Minibinder designs against a Peribacteria BsuPI domain protein

The target is the intracellular proteinase inhibitor BsuPI domain-containing protein from unclassified Candidatus Peribacteria.

Target sequence: MRKFCVLFCSAAALLLSACSQEEHTLRVSQILIGSGTNEAEEIVVYKDSFLPSDKTFYAHVFTEGFFEPEEVTGAWWYVPQDRKIFETSVEVNPQYPVAKFVLTNTTERWAVGEYLFTVSRGKKQLGEKRITVLERGE

Starting minibinder: QTLAEQMRELAKKAEKAMSDGKDIKAAYQAFREAKQLYEEDGEKAADRQEVQFIYFNLEIQVEVNLDQ

The predicted pose of the binder on its target:
């Protein structure tokens, strides 16, 4: 009749495990920045330093640690003014865990300065990467 | 023609004036037209995020290149 004590010990072990578990939360393992992709939409020209005449920033965010589809938000910032210039949201899932973000300048030039790419889930920032735009020889 | 398309044309005009001939007057004129268009319609447009991006990129260029 006292097998109930064994169940309580098992429950205590589960509670201790829950306090240390970070693996059940979506996390970012890598952010790749580049200026070009192949036909499979994979970055093939990696760089985080650009000229004002460059057209496109690619940011590919590799995610892990989740088991259901999740929405992530990528945002592009101009750092000197602390200004968000563009944001989009995409869905990732365990089968396709790469969130792909793009910002294309459709005018002639980027403003020079420091840019920041951030990735978030809701209000929680999960990662960031710095990008610079400088004139040649600066 | 969308608002983003109108804004893009004004931004390119201002950018060209700043770079090719360094025509400061023409650059400020195109920028002021872009600013007015943005202030009247920019935040209400269906394409507002693209409009904002184009305008902010131009505003920063004017600040860096002309207002020093």
């Amino acid at each position: 009749m006292r097998k109930f004590c064994v169940l309580f010990c098992s429950a205590a072990a589960l509670l201790l495990s829950a306090c240390s578990q970070e693996e059940h939360t979506l996390r970012v393992s890598q952010i790749l920045i580049g200026s070009g992709t192949n036909e499979a939409e994979e970055i093939v020209v990696y760089k985080d330093s650009f000229l004002p005449s460059d057209k496109t920033f690619y940011a590919h965010v590799f995610t892990e640690g989740f088991f259901e589809p999740e929405e992530v938000t990528g945002a592009w910032w101009y750092v000197p003014q602390d200004r968000k210039i563009f944001e989009t949201s995409v869905e990732v899932n365990p089968q396709y865990p790469v969130a792909k973000f793009v910002l294309t300048n459709t005018t002639e030039r980027w403003a020079v300065g420091e840019y920041l790419f951030t990735v978030s889930r809701g209000k929680k920032q999960l990662g960031e990467k710095r990008i610079t735009v400088l004139e040649r020889g600066e | 023609q969308t608002l983003a398309e109108q804004m893009r044309e004004l931004a390119k005009k201002a950018e060209k004036a700043m770079s090719d001939g360094k025509d400061i007057k023409a650059a400020y004129q195109a920028f002021r037209e872009a600013k007015q268009l943005y202030e009247e319609d920019g935040e209400k447009a269906a394409d507002r995020q693209e409009v904002q991006f184009i305008y902010f990129n131009l505003e920063i260029q004017v600040e860096v290149n002309l207002d020093q």

All structures here are computed, and each gain, loss or preservation of binding is a prediction rather than a measurement.

The first design makes Gln49Tyr in the binder's third helix, and predicted affinity is much lower. Gln49 lies against the target's Phe86 and Glu87 and hydrogen bonds to the Glu87 backbone. With tyrosine, the complex cannot be modelled reliably. A rigid ring probably cannot present a polar group to this strand as the flexible amide does. The starting design remains the running best.

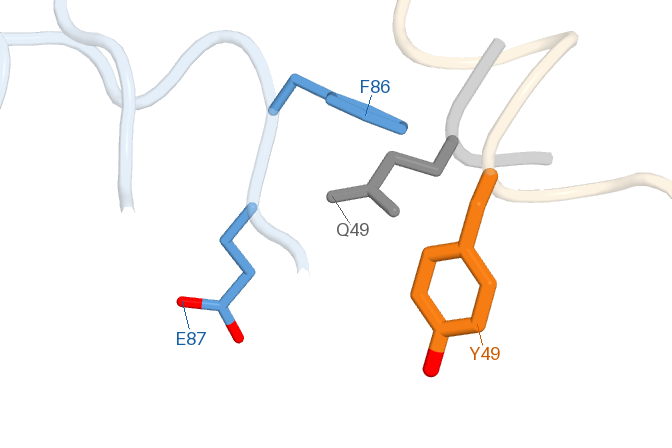
Gln49Tyr beside target Phe86 and Glu87, with the old side chain gray, the new one orange and target residues blue. Here and below, any dashes link polar atoms that lie close in one sampled model; a bond that most other predictions lack is treated as absent in the text.

With Ile60Met, the design is expected to be a weaker binder. Ile60, also in the third helix, nestles against the target's Tyr78, Gln81 and Ala111. Methionine keeps Tyr78 but trades the others for Ile85. New contacts from binder Phe56 to target Ile85 and binder Gln61 to target Arg109 do not compensate. Isoleucine's shape seems to fit better, and it stays.

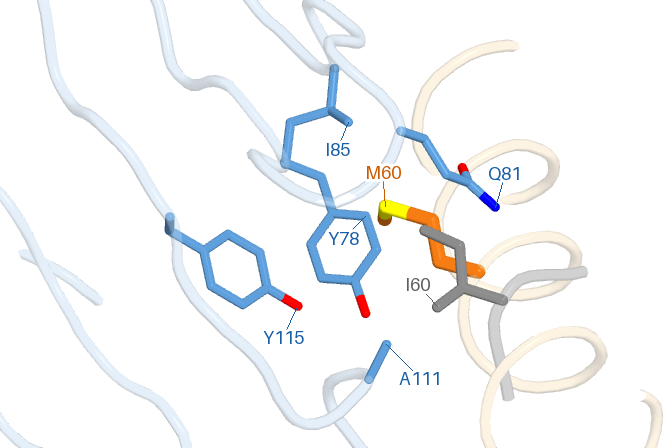
Ile60Met with target Tyr78, Gln81, Ile85, Ala111 and Tyr115.

Glu15Lys, in the first helix, gives much lower predicted affinity. Glu15 rests against a target loop, hydrogen bonding to Thr107 and the backbone of Glu108. Lysine yields no dependable bound structure and is dropped. Its amine cannot accept hydrogen bonds, which may matter more than any attraction to the acidic Glu108.

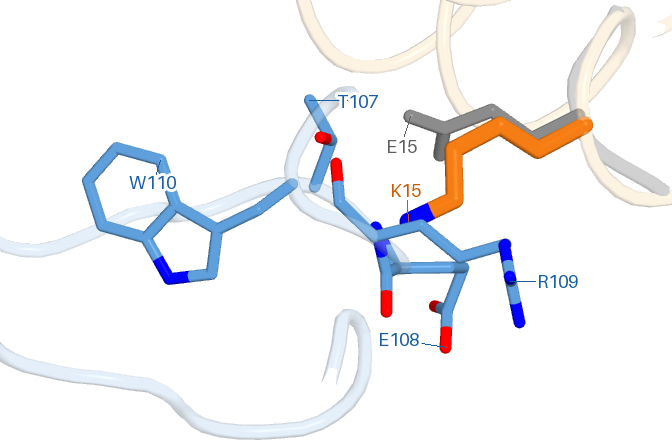
Glu15Lys laid onto the earlier design's pose, with target Thr107, Glu108, Arg109 and Trp110.

Arg8Lys + Phe56Leu is expected to bind much more weakly. In the running best, Arg8 touches and hydrogen bonds to the target's Thr106, while Phe56 leans on target Arg83. Lysine shortens the reach of one and leucine removes the flat ring of the other. The new complex is too uncertain to show which matters, and neither is kept.

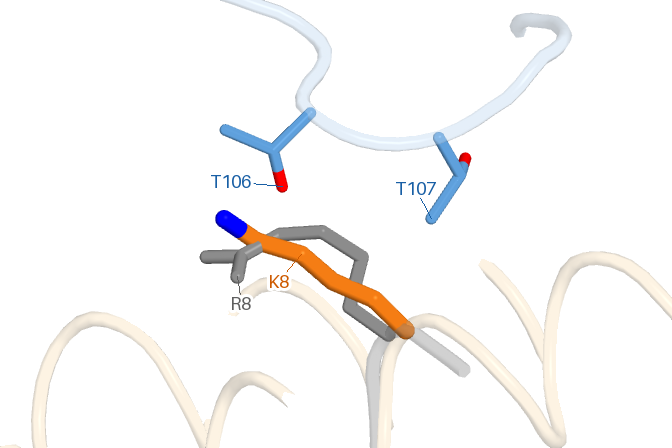
Arg8Lys near target Thr106 and Thr107.

For Asn57Ile, predicted affinity is far lower. Asn57 sits in the third helix against the target's Trp110 and hydrogen bonds to the backbone of Arg109 and Ala111. The variant has no trustworthy placement on the target. Isoleucine would cover those backbone groups without satisfying them, a likely reason for the loss. Asparagine stays.

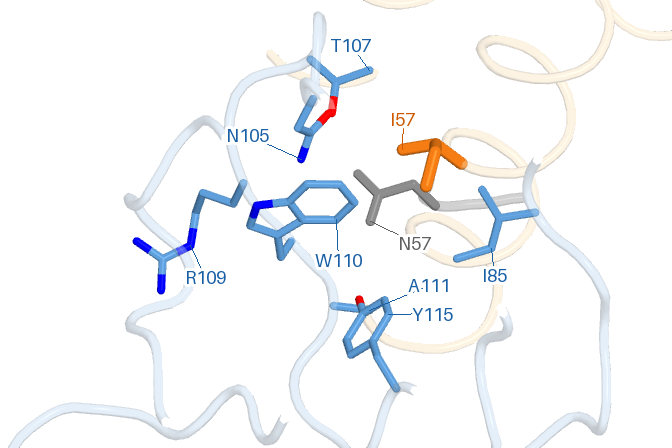
Asn57Ile amid target Ile85, Asn105, Thr107, Arg109, Trp110, Ala111 and Tyr115.

Glu15Gln + Glu63Lys leaves predicted affinity about unchanged. Gln15 preserves glutamate's hydrogen bonds and adds one to the backbone of target Arg109, so a negative charge appears unnecessary here. Lys63, in the third helix, gives up the hydrogen bond to target Gln81 and finds no lasting partner. Meanwhile, binder Lys12 and Lys16 meet target Glu108, and binder Ile54 meets target Thr107. Gains and losses may cancel, and the pair is not adopted.

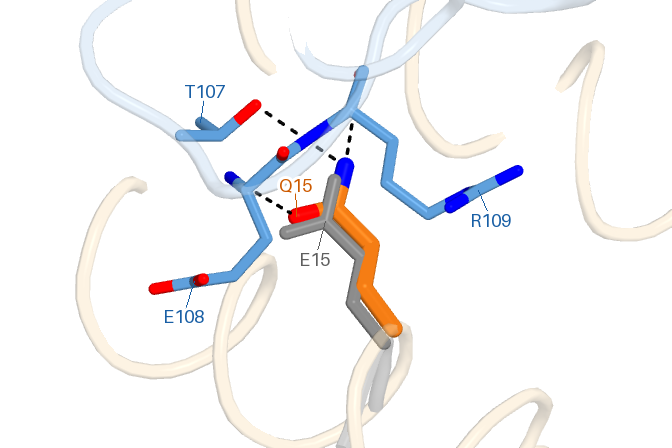
Glu15Gln beside target Thr107, Glu108 and Arg109.

A design with Glu63Thr is expected to be a much weaker binder, and it produces no convincing complex. Threonine is probably too short to reach the target's Gln81, but Lys63 also loses that bond in a design that holds level, so the contacts do not explain the result. Threonine's poorer fit to a helix may contribute. Glu63 is retained.

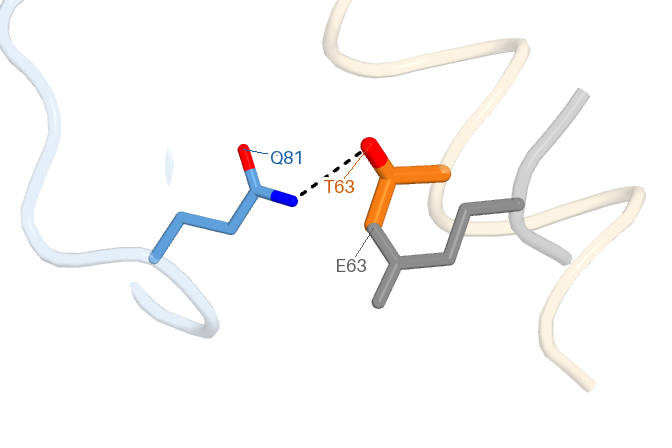
Glu63Thr near target Gln81.

Predicted affinity is much lower with Phe53Met. From the third helix, Phe53 settles among the target's Ile85, Leu103, Asn105 and Trp110, a largely hydrophobic patch. The methionine variant cannot be placed with confidence and is set aside. A thin, flexible side chain presumably fills this space less well than a broad ring.

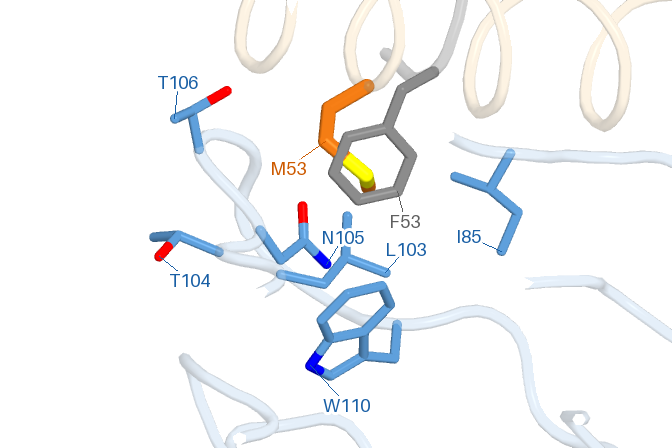
Phe53Met with target Ile85, Leu103, Thr104, Asn105, Thr106 and Trp110.

Glu15Asp + Ile60Val makes for a much weaker expected binder. Each substitution removes a carbon while keeping the chemistry. Aspartate may fall short of the target's Thr107 and Glu108, and valine may leave a gap beside Tyr78 and Ala111. No reliable complex emerges, the effects cannot be separated, and both are discarded.

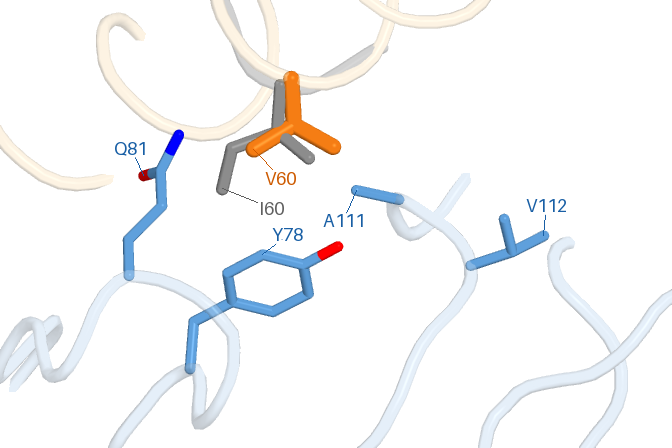
Ile60Val laid onto the earlier design's pose, with target Tyr78, Gln81, Ala111 and Val112.

With Glu15Asn + Gln61Arg, predicted affinity is far lower. Gln61, in the third helix, touches the target's Ala111 and hydrogen bonds to the Arg109 backbone. Arginine would bring bulk and positive charge close to Arg109, while Asn15 has less reach than glutamate or glutamine. Either could account for the uncertain binding arrangement, and the running best stands.

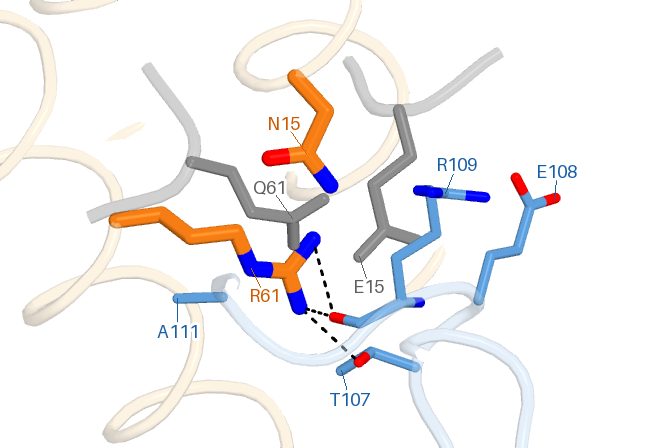
Gln61Arg and Glu15Asn with target Thr107, Glu108, Arg109 and Ala111.

Glu15Met is expected to bind much more weakly, and no credible complex is found. Methionine roughly matches glutamate in length but lacks its polar tip. Together with the lysine and glutamine designs, this suggests that the target's Thr107 and Glu108 backbone need a good hydrogen-bond acceptor. Glu15 stays.

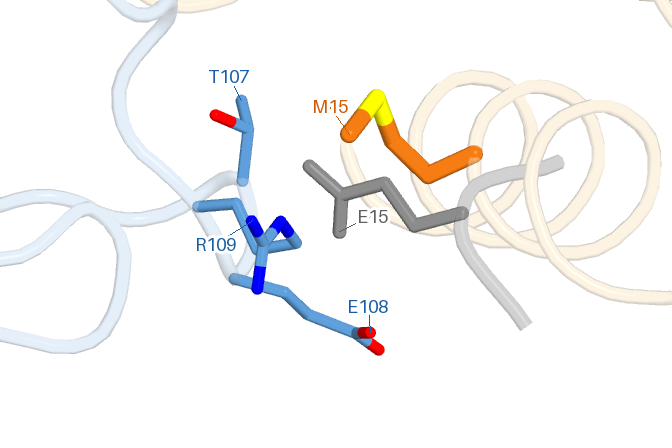
Glu15Met beside target Thr107, Glu108 and Arg109.

The design carrying Glu15Asn + Asn57His has much lower predicted affinity. Histidine can hydrogen bond, but its ring may not match the backbone of target Arg109 and Ala111 as asparagine's small amide does. The shortened residue 15 is an equally plausible cause. With no dependable structure to consult, the question stays open and neither substitution is kept.

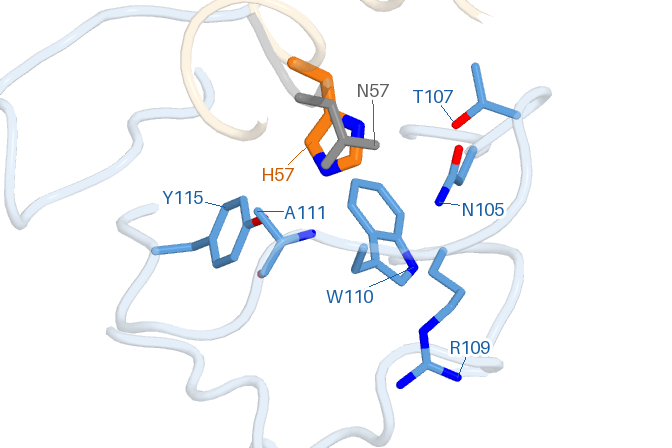
Asn57His amid target Asn105, Thr107, Arg109, Trp110, Ala111 and Tyr115.

With Phe56Tyr, predicted affinity is higher. Tyrosine maintains the third helix's contact with target Arg83 and also touches Ile85, while binder Lys12 picks up target Glu108. No hydrogen bond appears for the added hydroxyl, so the benefit may come from the ring covering more of the target strand. This design becomes the running best.

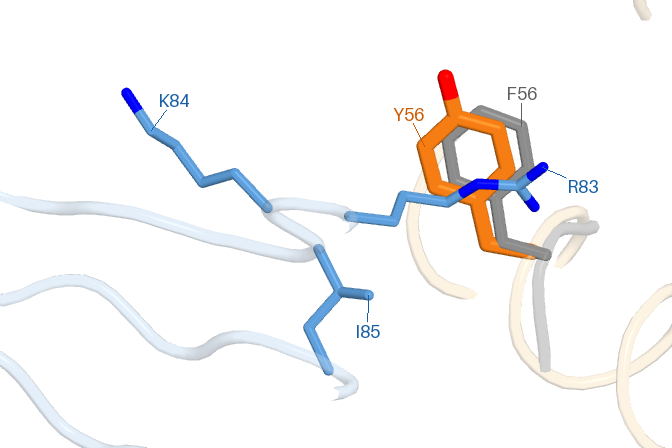
Phe56Tyr with target Arg83, Lys84 and Ile85.

Glu59Lys + Gln61Tyr is expected to be a much weaker binder than the new running best. Glu59, in the third helix, forms a salt bridge with target Arg83, which lysine would turn into repulsion. Tyr61 would put a large ring where glutamine meets the target's Arg109 backbone and Ala111. The complex cannot be modelled convincingly, neither substitution can be singled out, and both are dropped.

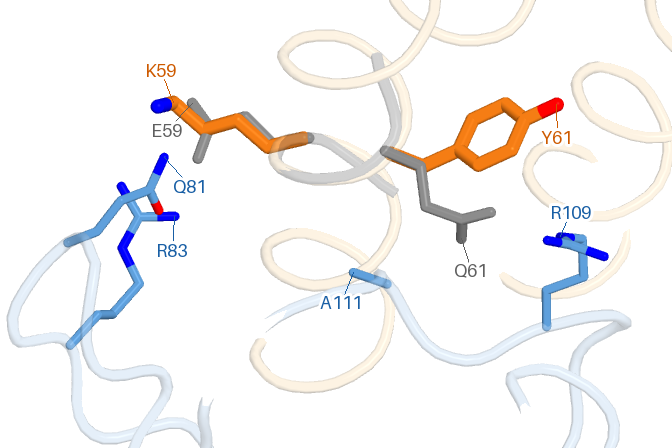
Gln61Tyr and Glu59Lys laid onto the earlier design's pose, with target Gln81, Arg83, Arg109 and Ala111.

Tyr56Phe + Gln61Arg gives far lower predicted affinity and is not adopted. Restoring phenylalanine presumably forfeits the added contact with target Ile85. Yet the starting design forms a defined interface with Phe56, whereas this one, differing from it only by Arg61, has no reliable binding arrangement. That points to arginine, which may crowd the target's Ala111 or repel its Arg109.

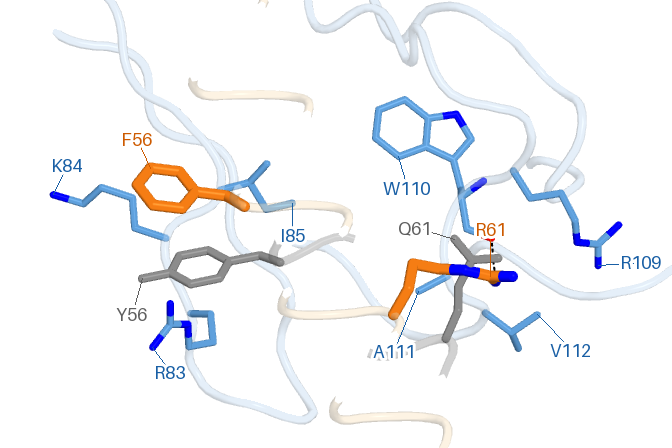
Gln61Arg and Tyr56Phe with target Arg83, Lys84, Ile85, Arg109, Trp110, Ala111 and Val112.

Lys16Arg is expected to be a stronger binder. In the running best, Lys16 of the first helix has no persistent target contact. Arginine lies against target Glu108 and forms a salt bridge with it, and binder Ala11 now touches target Thr107. The charge is the same, so arginine's longer reach and broad guanidinium group probably make the difference. It joins Tyr56 in the running best.

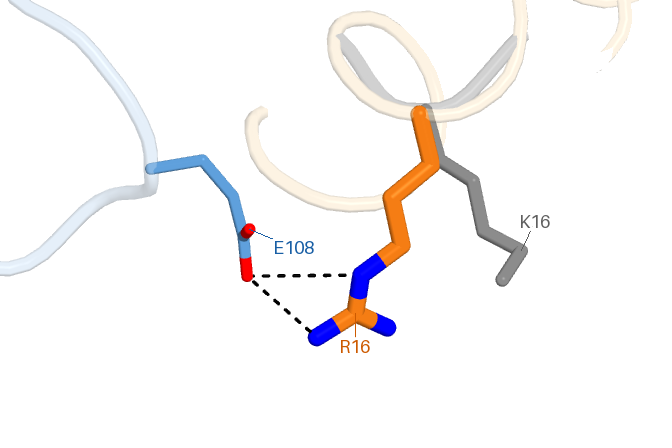
Lys16Arg beside target Glu108.

For Arg8Thr + Lys12Ile, predicted affinity is higher. Thr8 retains the contact and hydrogen bond with target Thr106 and also touches Thr107. Ile12 meets target Thr107 and Glu108 as lysine did, while binder Glu15 no longer rests against Glu108. Compact, branched side chains may seat the first helix more snugly on this loop, though neither is tested alone. Both are carried forward.

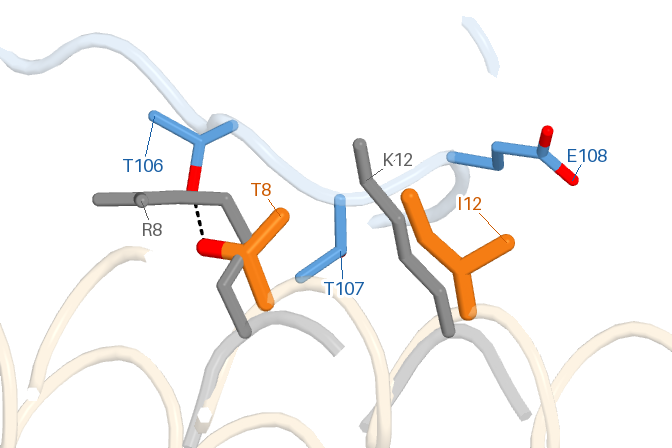
Lys12Ile and Arg8Thr with target Thr106, Thr107 and Glu108.

The best design overall combines Arg8Thr + Lys12Ile + Lys16Arg + Phe56Tyr. Its modelled interface is confident, and its predicted affinity is much higher than that of the starting design.

Final minibinder: QTLAEQMTELAIKAERAMSDGKDIKAAYQAFREAKQLYEEDGEKAADRQEVQFIYYNLEIQVEVNLDQ

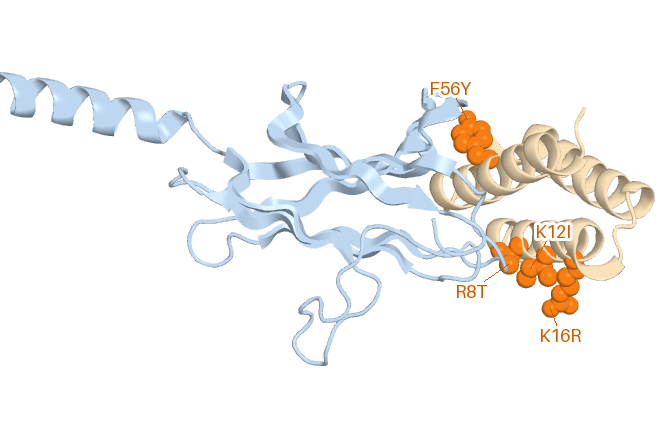
The whole final complex, with the target pale blue, the binder pale orange and side chains that differ from the start as orange spheres.

The predictions favor a binder whose third helix combines close hydrophobic fit with hydrogen bonds to the target's backbone. They prefer phenylalanine at 53 against target Ile85, Leu103 and Trp110, tyrosine at 56 over Arg83 and Ile85, and isoleucine at 60 beside Tyr78 and Ala111. Amides suit the backbone sites, with binder Gln49 facing target Glu87, Asn57 facing Arg109 and Ala111, and Gln61 facing Arg109. Binder Glu59 pairs with target Arg83 and Glu63 with Gln81, although the need for those particular bonds is less certain.

On the first helix, the predictions favor residues that complement the target loop from Thr106 to Arg109. These are threonine at 8 together with isoleucine at 12, arginine at 16 to pair with target Glu108, and a long hydrogen-bond acceptor at 15, either glutamate or possibly glutamine.

The predictions argue against methionine at binder positions 15, 53 and 60, lysine at 15, tyrosine at 49, isoleucine at 57, arginine at 61 and threonine at 63. Shorter residues at 15, leucine at 56, valine at 60, histidine at 57, lysine at 8 or 59 and tyrosine at 61 appear only in pairs expected to bind much more weakly, so each is suspect without being individually ruled out.